# Minibinder edits against a lipocalin-like protein

The target is a lipocalin-like protein from Chitinophagaceae, possibly a single domain of it. Its binding site combines a helix bearing both nonpolar and charged side chains with neighbouring strands and loops.

Target sequence: MKKLLLLILLPLLAATTGCKKMIEKKIEAELMNAITSGAWYVEHYRENATDITASFNDYEFRFQRDGTVQGLRNGHEPDKGTWQGNLENASISALFPTATDPLKKVNGHWKITDSYMDYVEAEMSIQGGKNILHLRKK

Starting minibinder, 63 residues: RRRRRRRRLALPFGFRNYRLRIDILVEILADDDASPEEVRAAIQILREILEDMREYRRRRRSQ

Backbone model:
């Protein structure tokens, strides 16, 4: 009797594990779609203790699936950079190699502290403190 | 910044995008065509998310 129950339960557990992987892949695809669709603006940027959000008022960002990102000022003359996400440690790295301030302040490794379809909240450790960045879809 | 009230409870570290993940799981659970295996898998993932959130609250209180 106990061996018969094990023979039934083992195949059910294997099928459930396969479905979990498929659902996790669907979640990853939906997240990638959310990141790479539309344009993002800086809702909040705090450099250590100083709110510098206004420095970014004219900027928007467009992320591409190929790992590129465009930083546009007033919708013109995109600065081109790269980005890479890591879902296992909830981080995003970005690099605009030729950017000057304020766009240069987006470069680095950001730890995601909250996100949804239309916003990302992240932080980056710096010497003596941290920077906070909030992005929101337009 | 003048906007509607934002939710005050940010989801914890670990598996980010918990709201998005939960929304997808709820869609699976609401689907009349979902197989019993898919329903069980969705419930198991949801339980894992909820336990991670409870663990985050415990760490915050202990600090």
């Amino acid at each position: 009797m106990k061996k018969l129950l094990l023979l039934i339960l083992l195949p059910l557990l294997a099928a459930t594990t396969g479905c979990k992987k498929m659902i996790e892949k669907k979640i990853e695809a939906e997240l990638m779609n959310a990141i790479t669709s539309g344009a993002w603006y800086v809702e909040h940027y705090r450099e250590n203790a100083t709110d510098i959000t206004a420095s970014f008022n004219d900027y928007e960002f467009r992320f591409q699936r190929d790992g590129t990102v465009q930083g546009l000022r007033n919708g013109h003359e995109p600065d081109k950079g790269t980005w890479q996400g890591n879902l296992e440690n909830a981080s995003i790295s970005a690099l605009f190699p030729t950017a000057t301030d304020p766009l240069k302040k987006v470069n680095g490794h950001w730890k995601i502290t909250d996100s949804y379809m239309d916003y990302v909240e992240a932080e980056m450790s710096i010497q003596g403190g941290k920077n906070i960045l909030h992005l929101r879809k337009k | 910044r003048r906007r509607r009230r934002r939710r005050r409870l940010a989801l914890p570290f670990g598996f980010r995008n918990y709201r998005l993940r939960i929304d997808i799981l709820v869609e699976i659970l609401a689907d009349d065509d979902a197989s019993p295996e898919e329903v069980r898998a969705a419930i198991q993932i949801l339980r894992e998310i909820l336990e991670d959130m409870r663990e985050y609250r415990r760490r915050r209180r202990s600090q």

All structures and effects on binding described here are computed, not measured. Each step makes one edit to the parent, the best design so far.

## Helix 2 and the target helix

The first step changes binder Ile24 to Trp, and predicted affinity decreases. In the parent, this helix 2 residue rests against target Lys26, Ile27 and Glu30. The variant cannot be placed reliably on the target, but the indole ring is plausibly too large for the space.

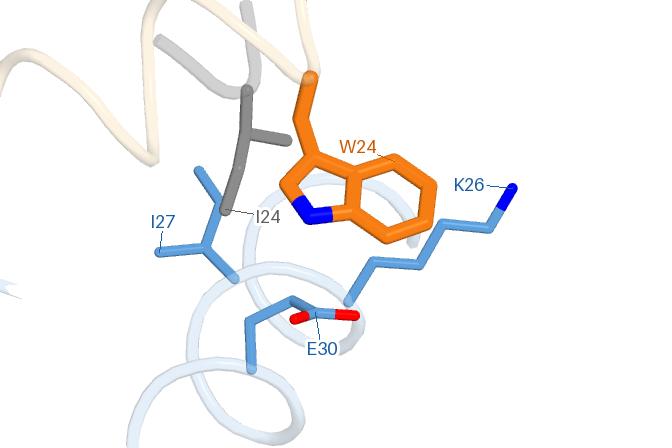
Binder Ile24 to Trp, with the old side chain in gray, the new one in orange, and target Lys26, Ile27 and Glu30 in blue. Only one of the repeated predictions is pictured each time, with dashes for its possible hydrogen bonds; the description keeps to bonds found in a majority of the models.

One turn along the helix, binder Ile28 to Leu leaves computed binding about the same, so the parent stays. Ile28 contacts target Ile23. Leucine has the same size and nonpolar character and may serve equally well, although its placement is uncertain.

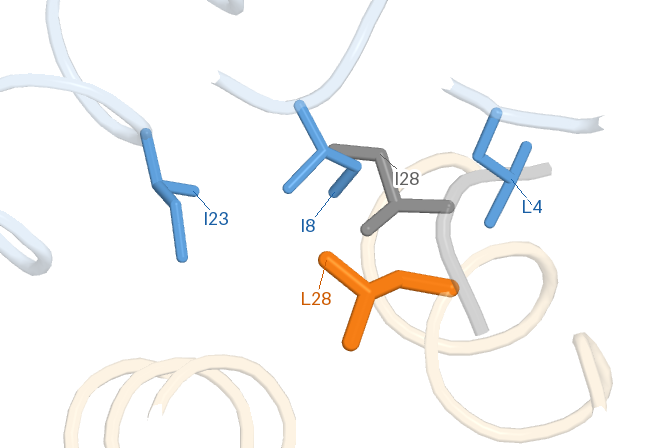
Binder Ile28 to Leu, with target Leu4, Ile8 and Ile23.

Binder Ile24 to Thr ranks lower than the parent. Threonine keeps the branched shape but offers less nonpolar surface to target Ile27 and the carbon chains of Lys26 and Glu30. Its contacts are unresolved, but together with the tryptophan result it suggests a need for a medium-sized hydrophobic residue.

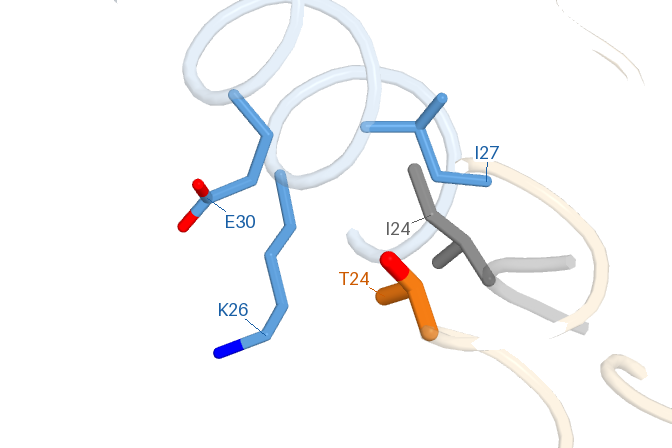
Binder Ile24 to Thr, with target Lys26, Ile27 and Glu30.

## Helices 1 and 2 and the adjoining loops

In helix 1, binder Ala10 to Leu has a neutral predicted effect and is not kept. The alanine only grazes target Asp114, and no dependable structure shows where leucine goes. A charged residue at the rim probably offers little to a larger hydrophobic group.

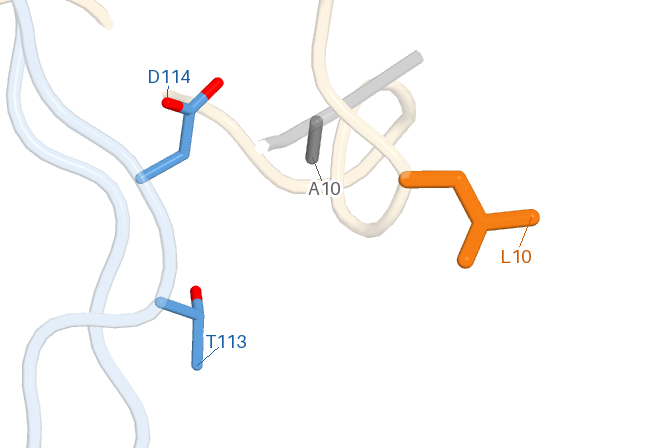
Binder Ala10 to Leu, overlaid on the parent's pose, with target Thr113 and Asp114.

With binder Leu20 to Phe, predicted affinity holds steady and the parent is retained. Leu20, in helix 2, sits against target Leu31, Tyr116 and Met117. The binder moves, and phenylalanine keeps those partners while also reaching target Glu30. This hydrophobic patch appears to accept a ring without rewarding it.

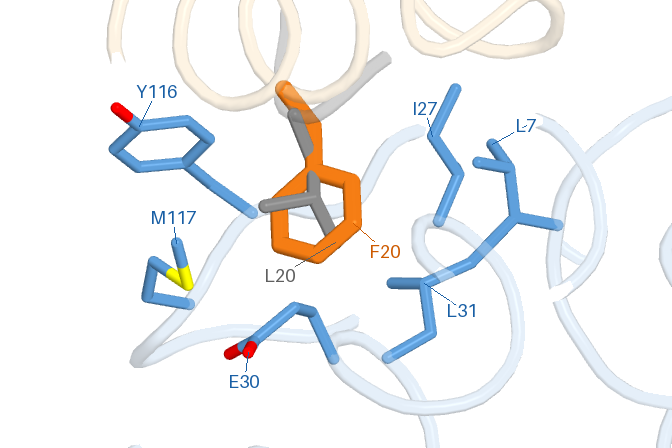
Binder Leu20 to Phe, with target Leu7, Ile27, Glu30, Leu31, Tyr116 and Met117.

At the next position, binder Arg21 to Lys ranks level with the parent and is set aside. Arginine lies against target Ile27, whereas lysine only brushes it as the binder repositions. Both put a positive charge beside a nonpolar side chain, which may be why they fare alike.

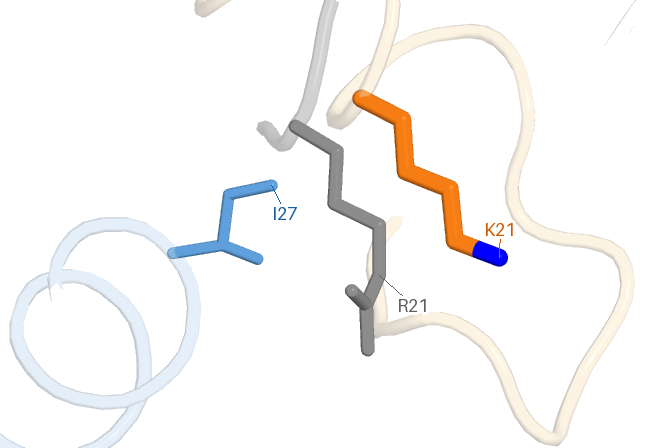
Binder Arg21 to Lys, with target Ile27.

Changing binder Asp33 to Asn makes no clear difference to computed binding, and aspartate stays. This residue lies in the loop between helices 2 and 3, without a consistent target partner. The variant's placement is uncertain, but the charge here seems to matter little.

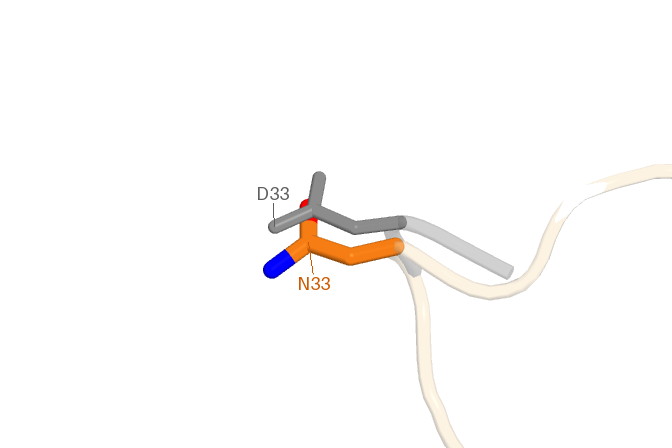
Binder Asp33 to Asn, with no target residue near enough to draw.

Binder Arg16 to Phe is predicted neither to boost nor to diminish binding, and is not adopted. In the loop before helix 2, Arg16 makes only glancing contact with target Thr113. The ring's contacts cannot be assigned, though the result suggests that the positive charge is dispensable.

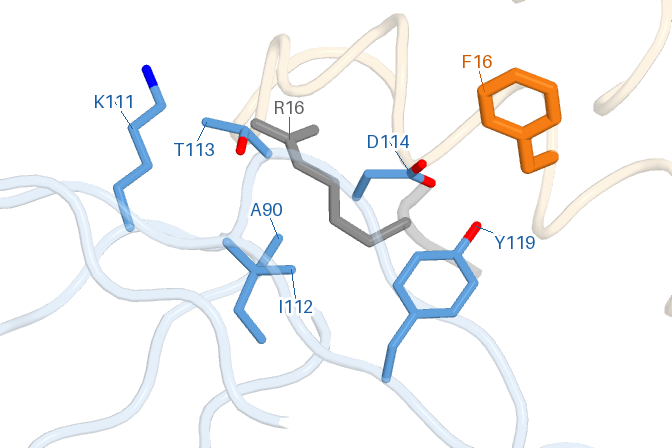
Binder Arg16 to Phe, overlaid on the parent's pose, with target Ala90, Lys111, Ile112, Thr113, Asp114 and Tyr119.

## Helices 2 and 3 along the target strands and helix

For binder Arg19 to Tyr, the predicted effect is negative. From helix 2, the arginine leans on target Tyr116 and hydrogen-bonds to target Tyr119. A rigid phenol may be unable to do both jobs of this long, flexible donor, although there is no reliable pose to confirm that.

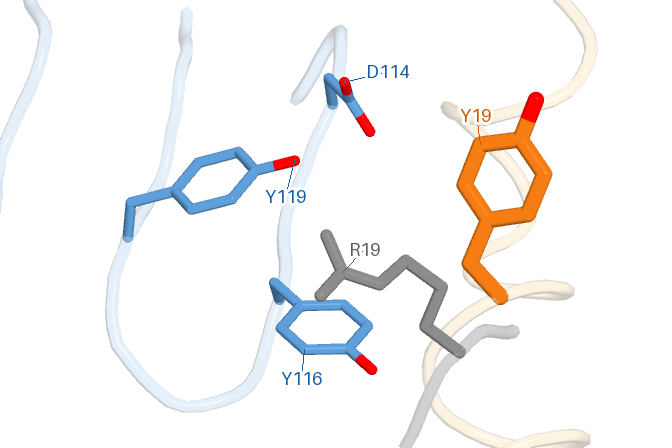
Binder Arg19 to Tyr, with target Asp114, Tyr116 and Tyr119.

Computed binding goes down when a step changes binder Ile28 to Ala. The new arrangement is uncertain, but a methyl group is probably too short to maintain isoleucine's contact with target Ile23.

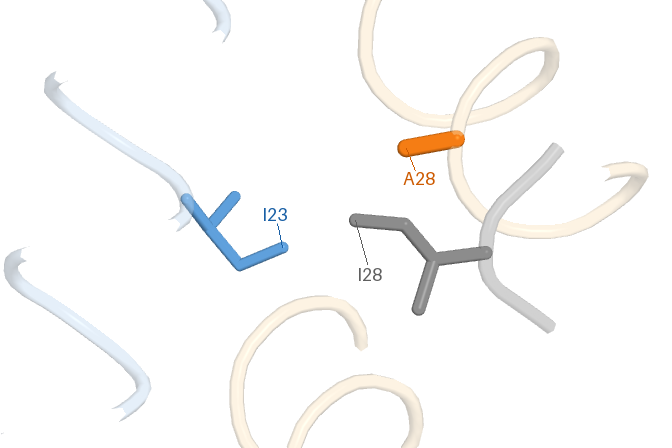
Binder Ile28 to Ala, with target Ile23.

Binder Ile28 to Arg is also predicted to diminish binding. Arginine has ample length but would bring a charge toward target Ile23, and its position is unresolved. With leucine tolerated and alanine disfavored, this position seems to need both bulk and nonpolar character.

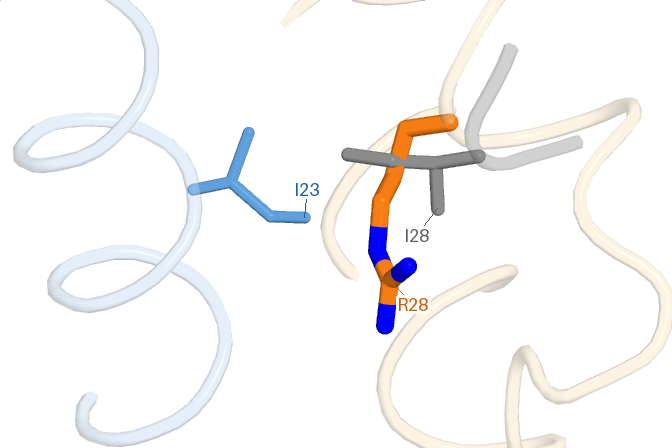
Binder Ile28 to Arg, with target Ile23.

In helix 3, binder Ala41 to Ser ranks lower, leaving the starting design as the parent. Ala41 nestles against target Cys19 and Lys20. The variant yields no trustworthy complex, but a hydroxyl may suit this close contact poorly, and serine also favors helices less than alanine does.

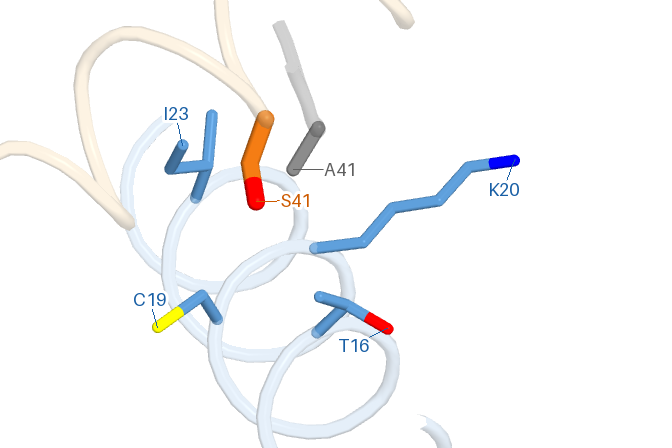
Binder Ala41 to Ser, with target Thr16, Cys19, Lys20 and Ile23.

In helix 2, binder Arg21 to Leu increases predicted affinity greatly, and the variant becomes the parent. Leucine touches target Ile27 more lightly than arginine does, so the direct contact does not explain the gain. The binder settles differently, however, bringing its loop residue Pro12 against target Glu24 and its Phe13 against target Ile27 and Leu87. Since lysine gives no benefit, removing the positive charge may be what lets this loop close onto the nonpolar surface.

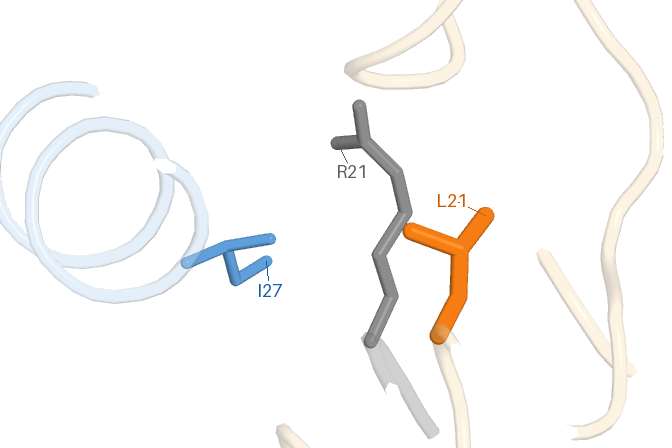
Binder Arg21 to Leu, with target Ile27.

## Helix 1 and the loop leading to helix 2

Binder Arg16 to Gly sends computed binding sharply down and is discarded. In the Leu21 parent, Arg16 has no persistent target partner, and the variant cannot be placed with confidence, so contacts do not account for the loss. Phenylalanine is tolerated here in the earlier parent, which points toward the backbone: glycine may make the loop too flexible.

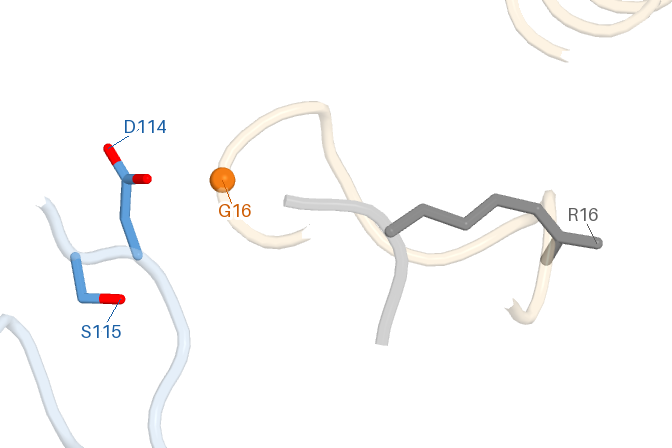
Binder Arg16 to Gly, overlaid on the parent's pose, with target Asp114 and Ser115.

Binder Leu11 to Ala ranks about the same as the parent and is not carried forward. Neither side chain engages the target consistently, so bulk at this loop position appears to contribute little.

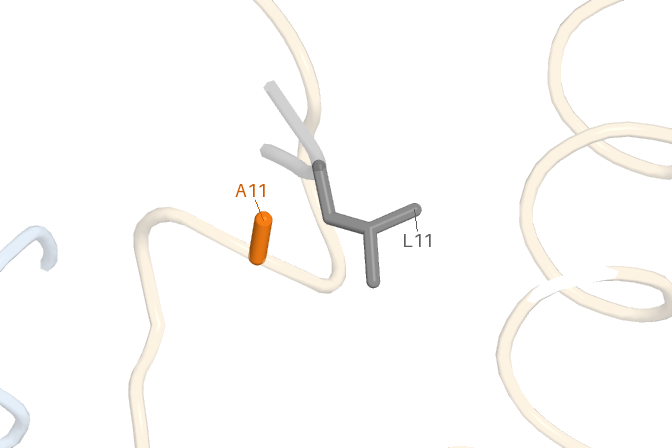
Binder Leu11 to Ala, with the parent overlaid on the new pose and no target residue near enough to draw.

Binder Phe15 to Ser has a large positive predicted effect, and this variant becomes the parent. The phenylalanine contacts target Ala90, while serine has no lasting contact of its own. Nearby, binder Phe13 gains a contact with target Glu88, and binder Pro12 loses its contact with target Glu24. Replacing the bulky ring with a small polar group may let the loop seat Phe13 better, although these modest changes do not fully explain so large a gain.

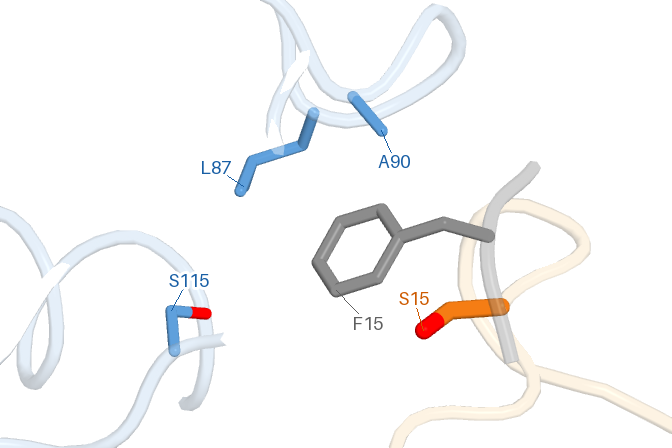
Binder Phe15 to Ser, with target Leu87, Ala90 and Ser115.

Binder Arg8 to Lys leaves predicted affinity essentially unchanged, and the parent stands. The edit preserves the charge at a helix 1 position where neither residue holds on to the target.

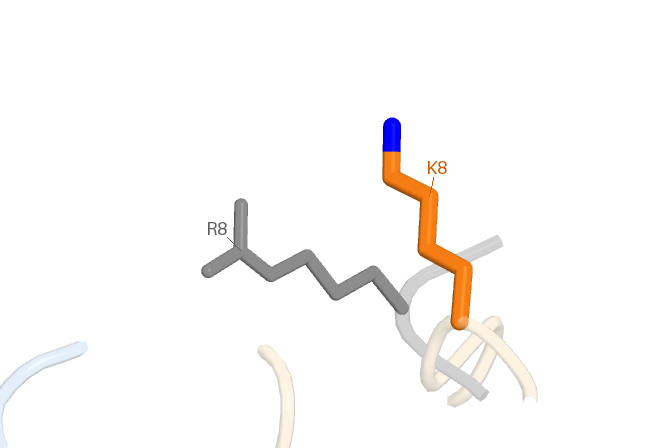
Binder Arg8 to Lys, with no target residue near enough to draw.

## The whole interface

The best design carries two edits, Arg21 to Leu and Phe15 to Ser. It ranks far higher than the start, and its interface is predicted with confidence.

Final sequence: RRRRRRRRLALPFGSRNYRLLIDILVEILADDDASPEEVRAAIQILREILEDMREYRRRRRSQ

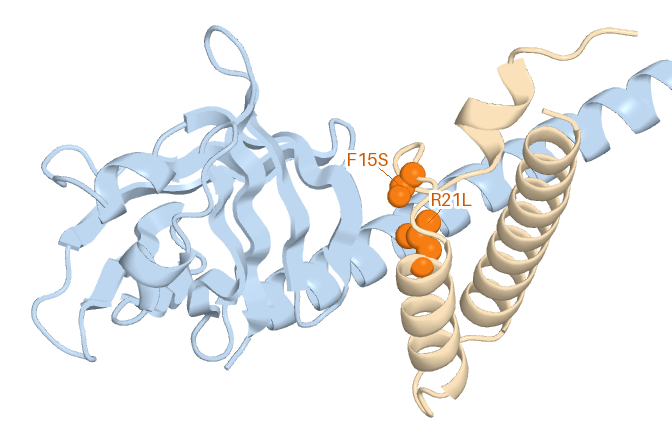
The final complex, with the target in pale blue, the binder in pale orange, and the side chains of binder Ser15 and Leu21 as orange spheres.

The predictions favor a nonpolar core on binder helix 2. Position 20 takes leucine or phenylalanine against target Leu31, Tyr116 and Met117. Position 21 prefers leucine to a basic residue beside target Ile27. Position 24 suits isoleucine against target Ile27, Glu30, Leu31 and Met117, while position 28, facing target Ile23 and Lys26, accepts isoleucine or leucine. Around this core, binder Arg19 rests on target Tyr116, and the small binder Ala41 meets target Cys19.

Other contacts appear in the final model but are untested by edits. Binder Phe13 lies among target Glu24, Ile27, Leu87 and Glu88, and binder Ile45 against target Lys20 and Ile23. Binder Asn17 and Asp23 hydrogen-bond to target Ser115 and Tyr116, respectively, while binder Glu38 and Glu48 form salt bridges with target Lys26 and Lys20.

On the binder, the predictions disfavor tryptophan or threonine at 24, alanine or arginine at 28, tyrosine at 19, serine at 41 and especially glycine at 16. They favor medium-sized hydrophobic side chains along the target helix, together with a small polar residue at loop position 15, which may leave binder Phe13 room to settle against the target.